The site addressed here mixes two demands. On a helix-turn-helix transcriptional regulator from Bacteroidota, several arginines and a lysine surround small greasy patches formed by helix and strand residues. A binder has to offer negative charge to the first and hydrophobic surface to the second, often from neighbouring positions on one helix. All structures and binding outcomes below were computed from predicted interfaces; none has been measured.

Target sequence: MKLNNPDLKNDKKQTTSGKKESCTKIIQPVQDALYVLSGKWKLPIIISLTYGNKRFSQMAREIPKITDRMLAKELRELEINQLVKRKVYDSIPVMVEYSLTEYGKTLNPAIDELYKWGVQHRKKIIGKD

Starting binder sequence: QPLSKKEQLKQFLRENYPPNSPYGKYVKSFLKEIDEFDDDEDDEDLEFYALAKLDIYDDLLNQ

Predicted structure:
């Protein structure tokens, strides 16, 4: 995988031991992303929502082993971080639909790269498939 | 004395989903779960969770 940071690709003669400043420029933003997406449930929820807007029960069915309480908590955190939004419909009973925000959709390329790497990793660890 | 948000929610659920309704069993169980919430629980979090549970119950009834 290749990073597109010019400071990391520059032609300066630097040893690996002398590249801690370049390394820091990569570590900090990656840690920021991981902080926002931490836990075992946030990425599965985001992936579910890339396939369309969902009701709570739909996501609960799609994501194995998540409890209703945990799904509600995770969706609230994703909403606070502006990755997910909810739409309340004036029906009986009141219905709530979840979707990715435009900001949330910007994660799609990163998720695709994680998927590609995950497929290769599973082959390496489990063998074929 | 005005009812707390928790008590307002419980009253709403009892009035709209009585025990002899299709949702009655599920809502009875949820009313017990609500009693376990702290009185200091964020009102928005409680309302949000209630809407989520009603969606689950609707899905179960329409399987």
């Amino acid at each position: 995988m290749k990073l597109n940071n010019p400071d990391l690709k520059n032609d300066k003669k630097q040893t690996t031991s002398g590249k801690k400043e370049s390394c820091t420029k990569i570590i900090q933003p990656v840690q920021d992303a991981l902080y926002v997406l931490s836990g075992k449930w946030k990425l599965p929820i985001i992936i579910s929502l890339t396939y369309g807007n969902k009701r709570f029960s739909q996501m609960a069915r799609e994501i194995p082993k998540i409890t209703d309480r945990m799904l509600a908590k995770e969706l609230r955190e994703l909403e606070i971080n502006q990755l997910v939004k909810r739409k309340v419909y004036d029906s009986i009973p009141v219905m709530v639909e979840y979707s990715l925000t435009e900001y949330g959709k910007t994660l799609n390329p990163a998720i695709d790269e994680l998927y590609k790497w995950g497929v290769q990793h599973r082959k390496k660890i489990i063998g074929k498939d | 004395q005005p009812l707390s948000k928790k008590e307002q929610l419980k009253q709403f659920l009892r009035e709209n989903y009585p025990p002899n309704s299709p949702y009655g069993k599920y809502v009875k169980s949820f009313l017990k779960e609500i009693d376990e919430f702290d009185d200091d629980e964020d009102d928005e979090d409680l309302e949000f969770y209630a809407l989520a549970k009603l969606d689950i119950y609707d899905d179960l009834l329409n399987q």

In the starting model, most contacts came from the binder's third helix, which begins near Glu44. Phe48 lay against the target's Ala72, Arg86 and Tyr98, Leu51 against Val94 and Val96, and Asp55 bonded with Arg55, Phe56 and Ser57. Mutations were tested singly or in groups, each time on the best design so far.

The first mutant carried D55Q and I56H, both in helix 3. Together they rendered the modelled binder far less sticky toward the target than the starting design, which was kept. Asp55 had formed a salt bridge with target Arg55 and side-chain H-bonds to Phe56 and Ser57, while Ile56 had touched Phe56, Ser57 and Asp68. The mutant had no reliable predicted placement, so its contacts cannot explain the drop or divide the blame.

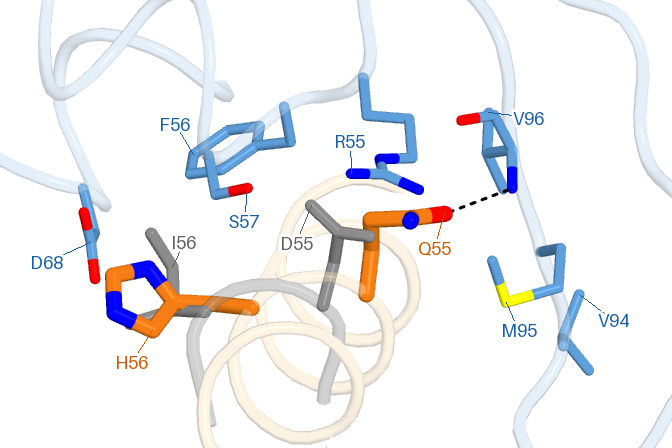
D55Q and I56H, with the old side chains gray, the new ones orange and target residues including Arg55, Phe56, Ser57 and Asp68 blue. Only one of the repeated predictions is pictured each time, with dashes for its possible hydrogen bonds; the description keeps to bonds found in a majority of the models.

The next mutant combined F37I in a loop with Y49F and A52G in helix 3. Computed against the best design so far, the trio was positive for binding, and all three mutations were carried forward. Ile37 kept the contact with target Arg69, and Phe49 kept Asp68, Arg69 and Ala72 without tyrosine's hydroxyl. Gly52 lost most of alanine's contact with Phe56. Elsewhere, binder Glu41 gained a salt bridge with Arg69. That added charge pairing may have helped, but no single mutation can be credited.

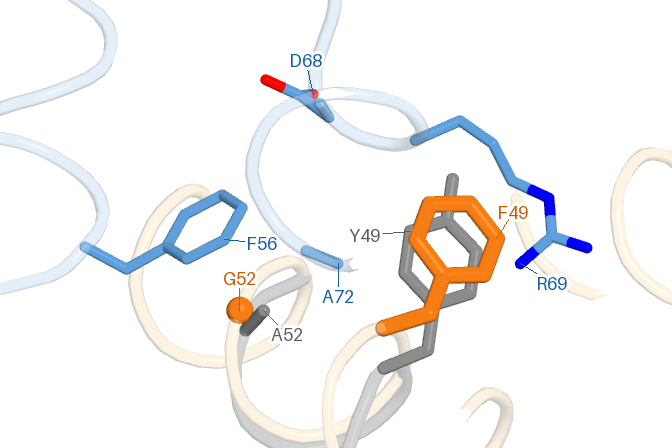
Y49F and A52G beside target residues Phe56, Asp68, Arg69 and Ala72.

E41D, in a loop, was then joined by L51R and D58E in helix 3. Benchmarked against the best design so far, this mutant was predicted to rank lower, and it was dropped. Asp41 kept its salt bridge with target Arg69 but lost the one with Lys73. Arg51 still touched Val94 and Val96, yet now sat close to Arg86. Glu58 lost most of Asp58's contact with Arg55 and Pro93. Repulsion between like charges at position 51 is a plausible contributor.

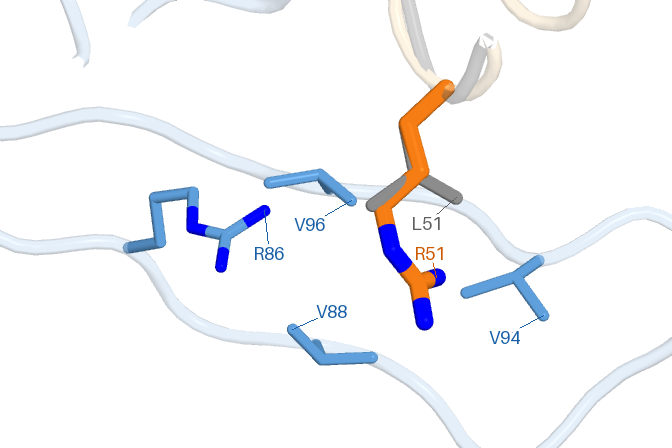
L51R near target residues Arg86, Val88, Val94 and Val96.

D42I, in a loop, came with I56L in helix 3. The pair left the binder a weaker one by prediction than the best design so far, which stayed in place. Asp42 had made a salt bridge with target Arg76; Ile42 made no steady contact. Leu56 held the same three neighbours as isoleucine: Phe56, Ser57 and Asp68. Binder Glu44 picked up a salt bridge with Arg76, but apparently not enough to compensate for the lost acid.

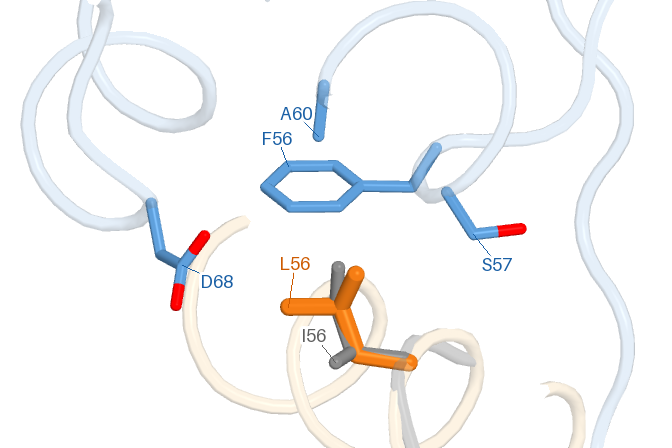
I56L with target residues Phe56, Ser57, Ala60 and Asp68.

The next mutant paired F48P with D59A, both in helix 3. It was a change whose predicted consequence was worse binding than the best design so far, so neither mutation was kept. Phe48 had filled a pocket lined by target Ala72, Leu75, Arg76, Glu79 and Arg86, and Pro48 kept only glancing contacts there. Ala59 gave up Asp59's salt bridge with Arg61. Proline also fits poorly inside a helix, which may have added to the loss.

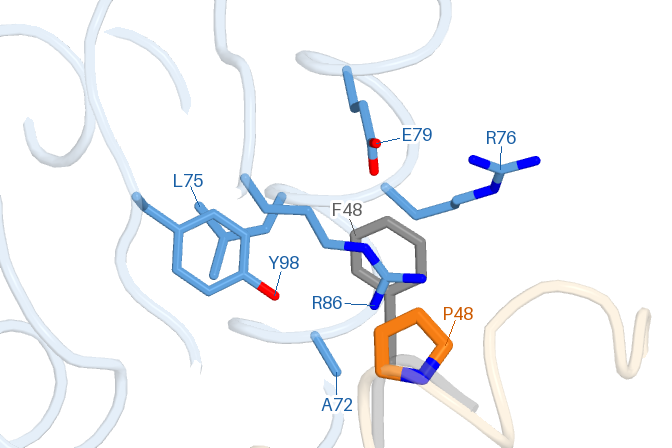
F48P with target residues Ala72, Leu75, Arg76, Glu79, Arg86 and Tyr98.

D45F, E47W and D55Q were then combined, all in helix 3. As a result, predicted affinity was neither gained nor lost relative to the best design so far, which was retained. Phe45 replaced salt bridges to target Lys73 and Arg76 with contacts to Ala72, Lys73 and Arg76. Trp47 lost glutamate's salt bridge with Arg86. Gln55 lost the salt bridge with Arg55 but kept side-chain H-bonds to Phe56 and Ser57. The neutral side chains may have offset some of the missing charge.

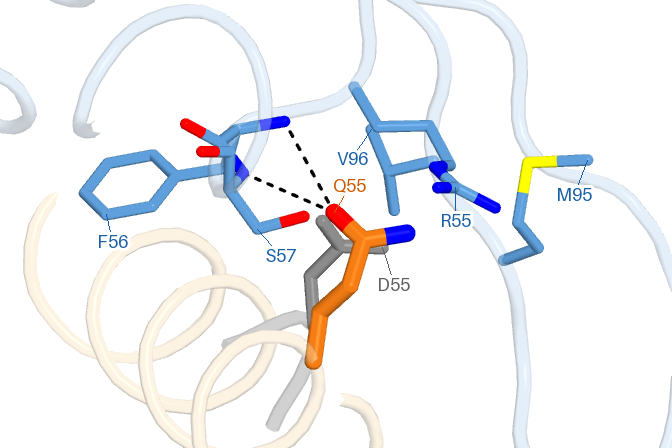
D55Q with target residues Arg55, Phe56, Ser57, Met95 and Val96.

Y17E, in a loop, was tested with D55S in helix 3. The double mutant was modelled as far less sticky toward the target than the best design so far, and was set aside. Tyr17 had only grazed target Pro93, whereas Asp55 had held Arg55, Phe56 and Ser57. Serine is shorter and uncharged, so it could not replace that salt bridge. With no dependable placement predicted for the mutant, this remains a suspicion.

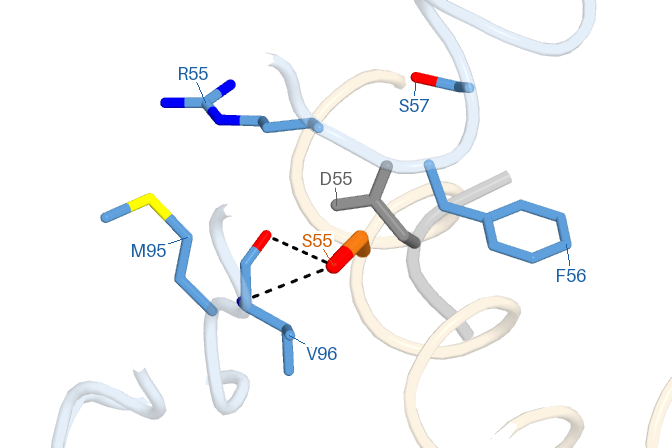
D55S with target residues Arg55, Phe56, Ser57, Met95 and Val96.

F49H and G52A, both in helix 3, formed the next mutant. Computed against the best design so far, the pair was strongly negative for binding, and the best was unchanged. Phe49 had rested on target Asp68, Arg69 and Ala72, while Gly52 made only slight contact with Phe56. The mutant's predicted position was too uncertain to read. Histidine's greater polarity may suit this spot less well; Ala52 had been present in the starting design.

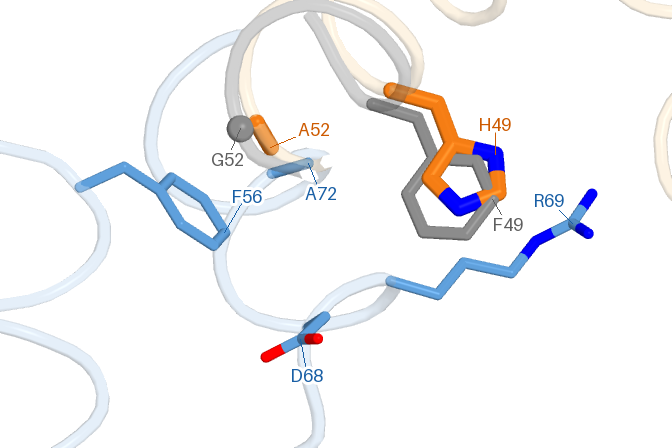
F49H and G52A with target residues Phe56, Asp68, Arg69 and Ala72.

The following mutant joined E41D in a loop to F48E and L51D in helix 3. Benchmarked against the best design so far, it was predicted to rank lower and was not adopted. Asp41 kept salt bridges with target Arg69 and Lys73. Glu48 and Asp51 each gained one with Arg86, but Glu48 lost contact with Ala72 and Leu75 and approached the like-charged Glu79, while Asp51 no longer touched Val94. The new charge pairs probably did not repay the lost hydrophobic contact.

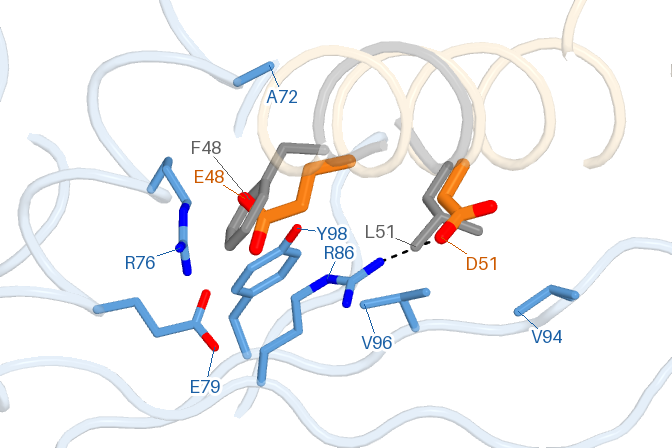
F48E and L51D with target residues Ala72, Arg76, Glu79, Arg86, Val94, Val96 and Tyr98.

I37T and D42P changed two loop positions. They left the binder a weaker one, by prediction, than the best design so far, which remained the reference. Ile37 had lain against target Arg69; the smaller, more polar Thr37 hardly reached it. Pro42 could not supply Asp42's salt bridge with Arg76, although binder Glu44 gained one there. Losing both loop contacts is a reasonable explanation, without separating their shares.

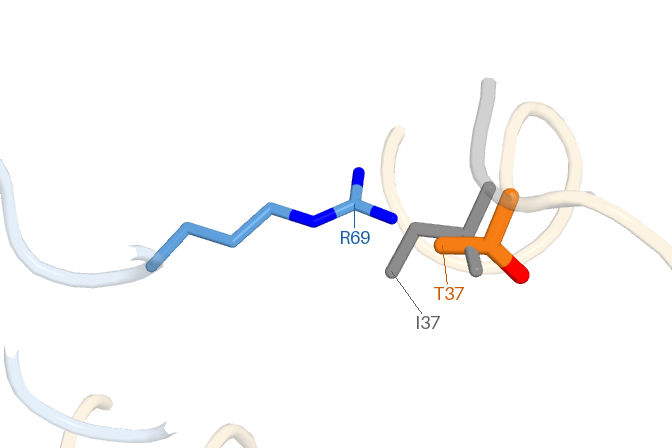
I37T beside target residue Arg69.

Y23H, in helix 2, was paired with D42N in a loop. For this pair the computed consequence was that binding held level with the best design so far, and neither mutation was carried forward. His23 stayed against target Pro93, as tyrosine had. Asn42 exchanged a salt bridge with Arg76 for an H-bond to the same residue. Keeping a polar partner for Arg76 may explain why little changed.

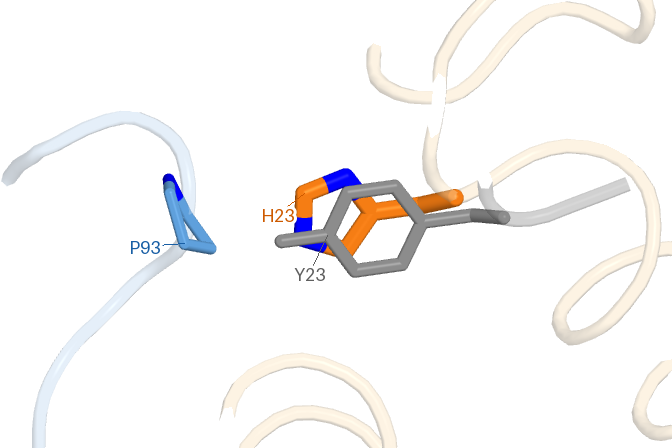
Y23H beside target residue Pro93.

F48I and L51Y came next, both in helix 3. As a result, predicted affinity was gained over the best design so far, and both mutations were carried forward. Ile48 kept target Ala72, Leu75, Arg76 and Arg86 but released Glu79. Tyr51 kept Val94 and Val96. Some contacts were lost, including Asp55's with Phe56, while binder Asn16 reached Ile92. Both new side chains still offer hydrophobic surface, which fits the site, though the contacts do not show which one helped.

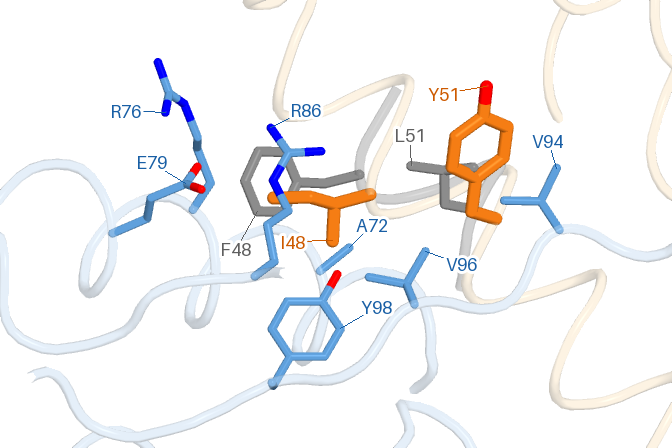
F48I and L51Y with target residues Ala72, Arg76, Glu79, Arg86, Val94, Val96 and Tyr98.

I37Y, in a loop, was combined with D58W in helix 3. The mutant was modelled as less sticky toward the target than the best design so far, and was dropped. Ile37 now only skimmed target Arg69, and Tyr37 made firmer contact. Trp58 stayed against Pro93, as Asp58 had. Yet binder Asn16 lost Ile92 and Asp45 lost its salt bridge with Arg69. Accommodating two bulky aromatics may have cost more than it gave.

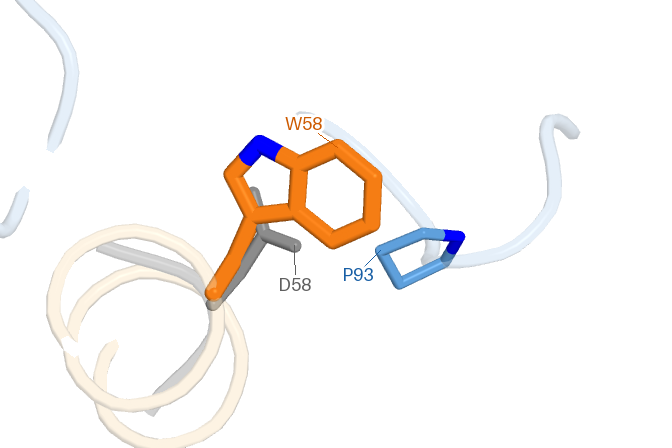
D58W beside target residue Pro93.

D45E and D55Y were then introduced together in helix 3. Computed against the best design so far, they were strongly negative for binding and were rejected. Glu45 lost Asp45's salt bridge with target Arg69, touching Ala72, Lys73 and Arg76 instead. Tyr55 lay against Arg55, Pro93 and Met95, but lost aspartate's salt bridge with Arg55 and its side-chain H-bonds to Ser57. Tyrosine cannot supply the missing negative charge, a likely part of the drop.

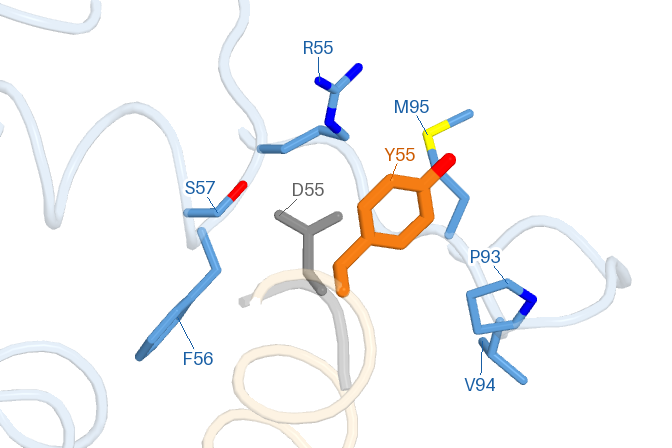
D55Y with target residues Arg55, Phe56, Ser57, Pro93, Val94 and Met95.

Y23L, in helix 2, was paired with F49M in helix 3. Benchmarked against the best design so far, the mutant was predicted to rank far lower, and the best stood. Leu23 kept its contact with target Pro93. Met49 kept Arg69 and Ala72 but lost Asp68, and Asp45's salt bridge with Arg69 disappeared. Losing the flat aromatic ring at position 49 may matter, but these modest changes do not fully explain so large a fall.

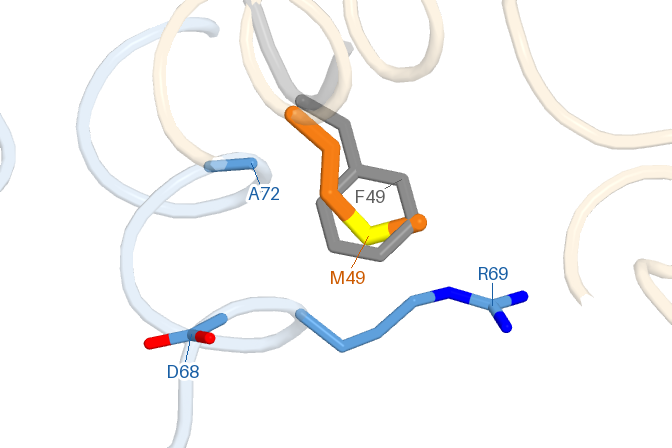
F49M with target residues Asp68, Arg69 and Ala72.

L54I and D58T, both in helix 3, made up another mutant. The pair left the binder a stronger one, by prediction, than the best design so far, and both mutations were kept. Leu54 had scarcely met target Pro93, whereas Ile54 settled against Val94. Thr58 gave up most of Asp58's contact with Pro93, and binder Tyr51 gained Val88. Extra hydrophobic contact with the valines is the likeliest reason.

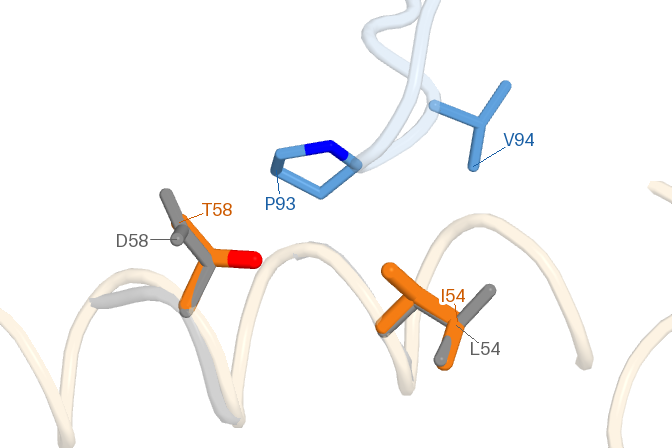
L54I and D58T with target residues Pro93 and Val94.

That mutant is the overall best design, predicted to bind far better than the starting one. It carries F37I, F48I, Y49F, L51Y, A52G, L54I and D58T.

Best design sequence: QPLSKKEQLKQFLRENYPPNSPYGKYVKSFLKEIDEIDDDEDDEDLEIFAYGKIDIYTDLLNQ

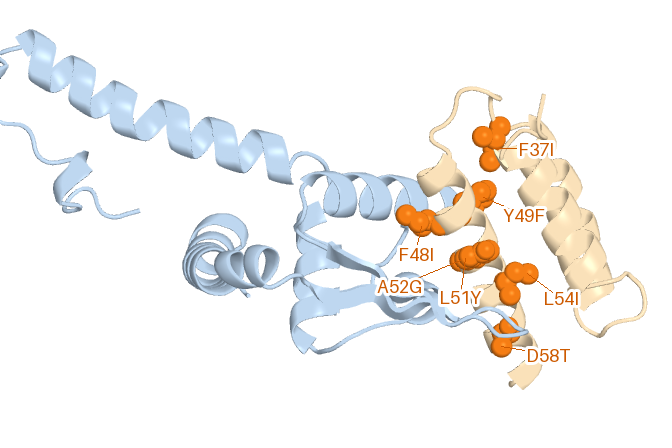
The whole complex, target pale blue and binder pale orange, with the side chains that differ from the start shown as orange spheres.

The predictions favor a binder helix that sets hydrophobic side chains among acids. Positions 48, 51 and 54 should offer hydrophobic surface to Ala72, Leu75 and the valines: isoleucine, tyrosine and isoleucine served in the best design, while charge at 48 or 51 appeared only in weaker mutants. Position 49 seems to want phenylalanine, since histidine and methionine each accompanied a large loss. Aspartate at 55 looks valuable for Arg55 and Ser57; serine and tyrosine came with large losses, though glutamine was tolerated in one combination. Isoleucine at 56 is the safest choice on this evidence.

Around the arginines, acids at 41, 42, 45, 47 and 59 supply matching charge, though asparagine at 42 and the Phe45 and Trp47 pair were tolerated in level mutants. What to avoid is positive charge near Arg86, proline within the helix, and trading hydrophobic contact for extra salt bridges. Because every mutant combined mutations, these preferences are leads for single-mutation tests, not settled rules.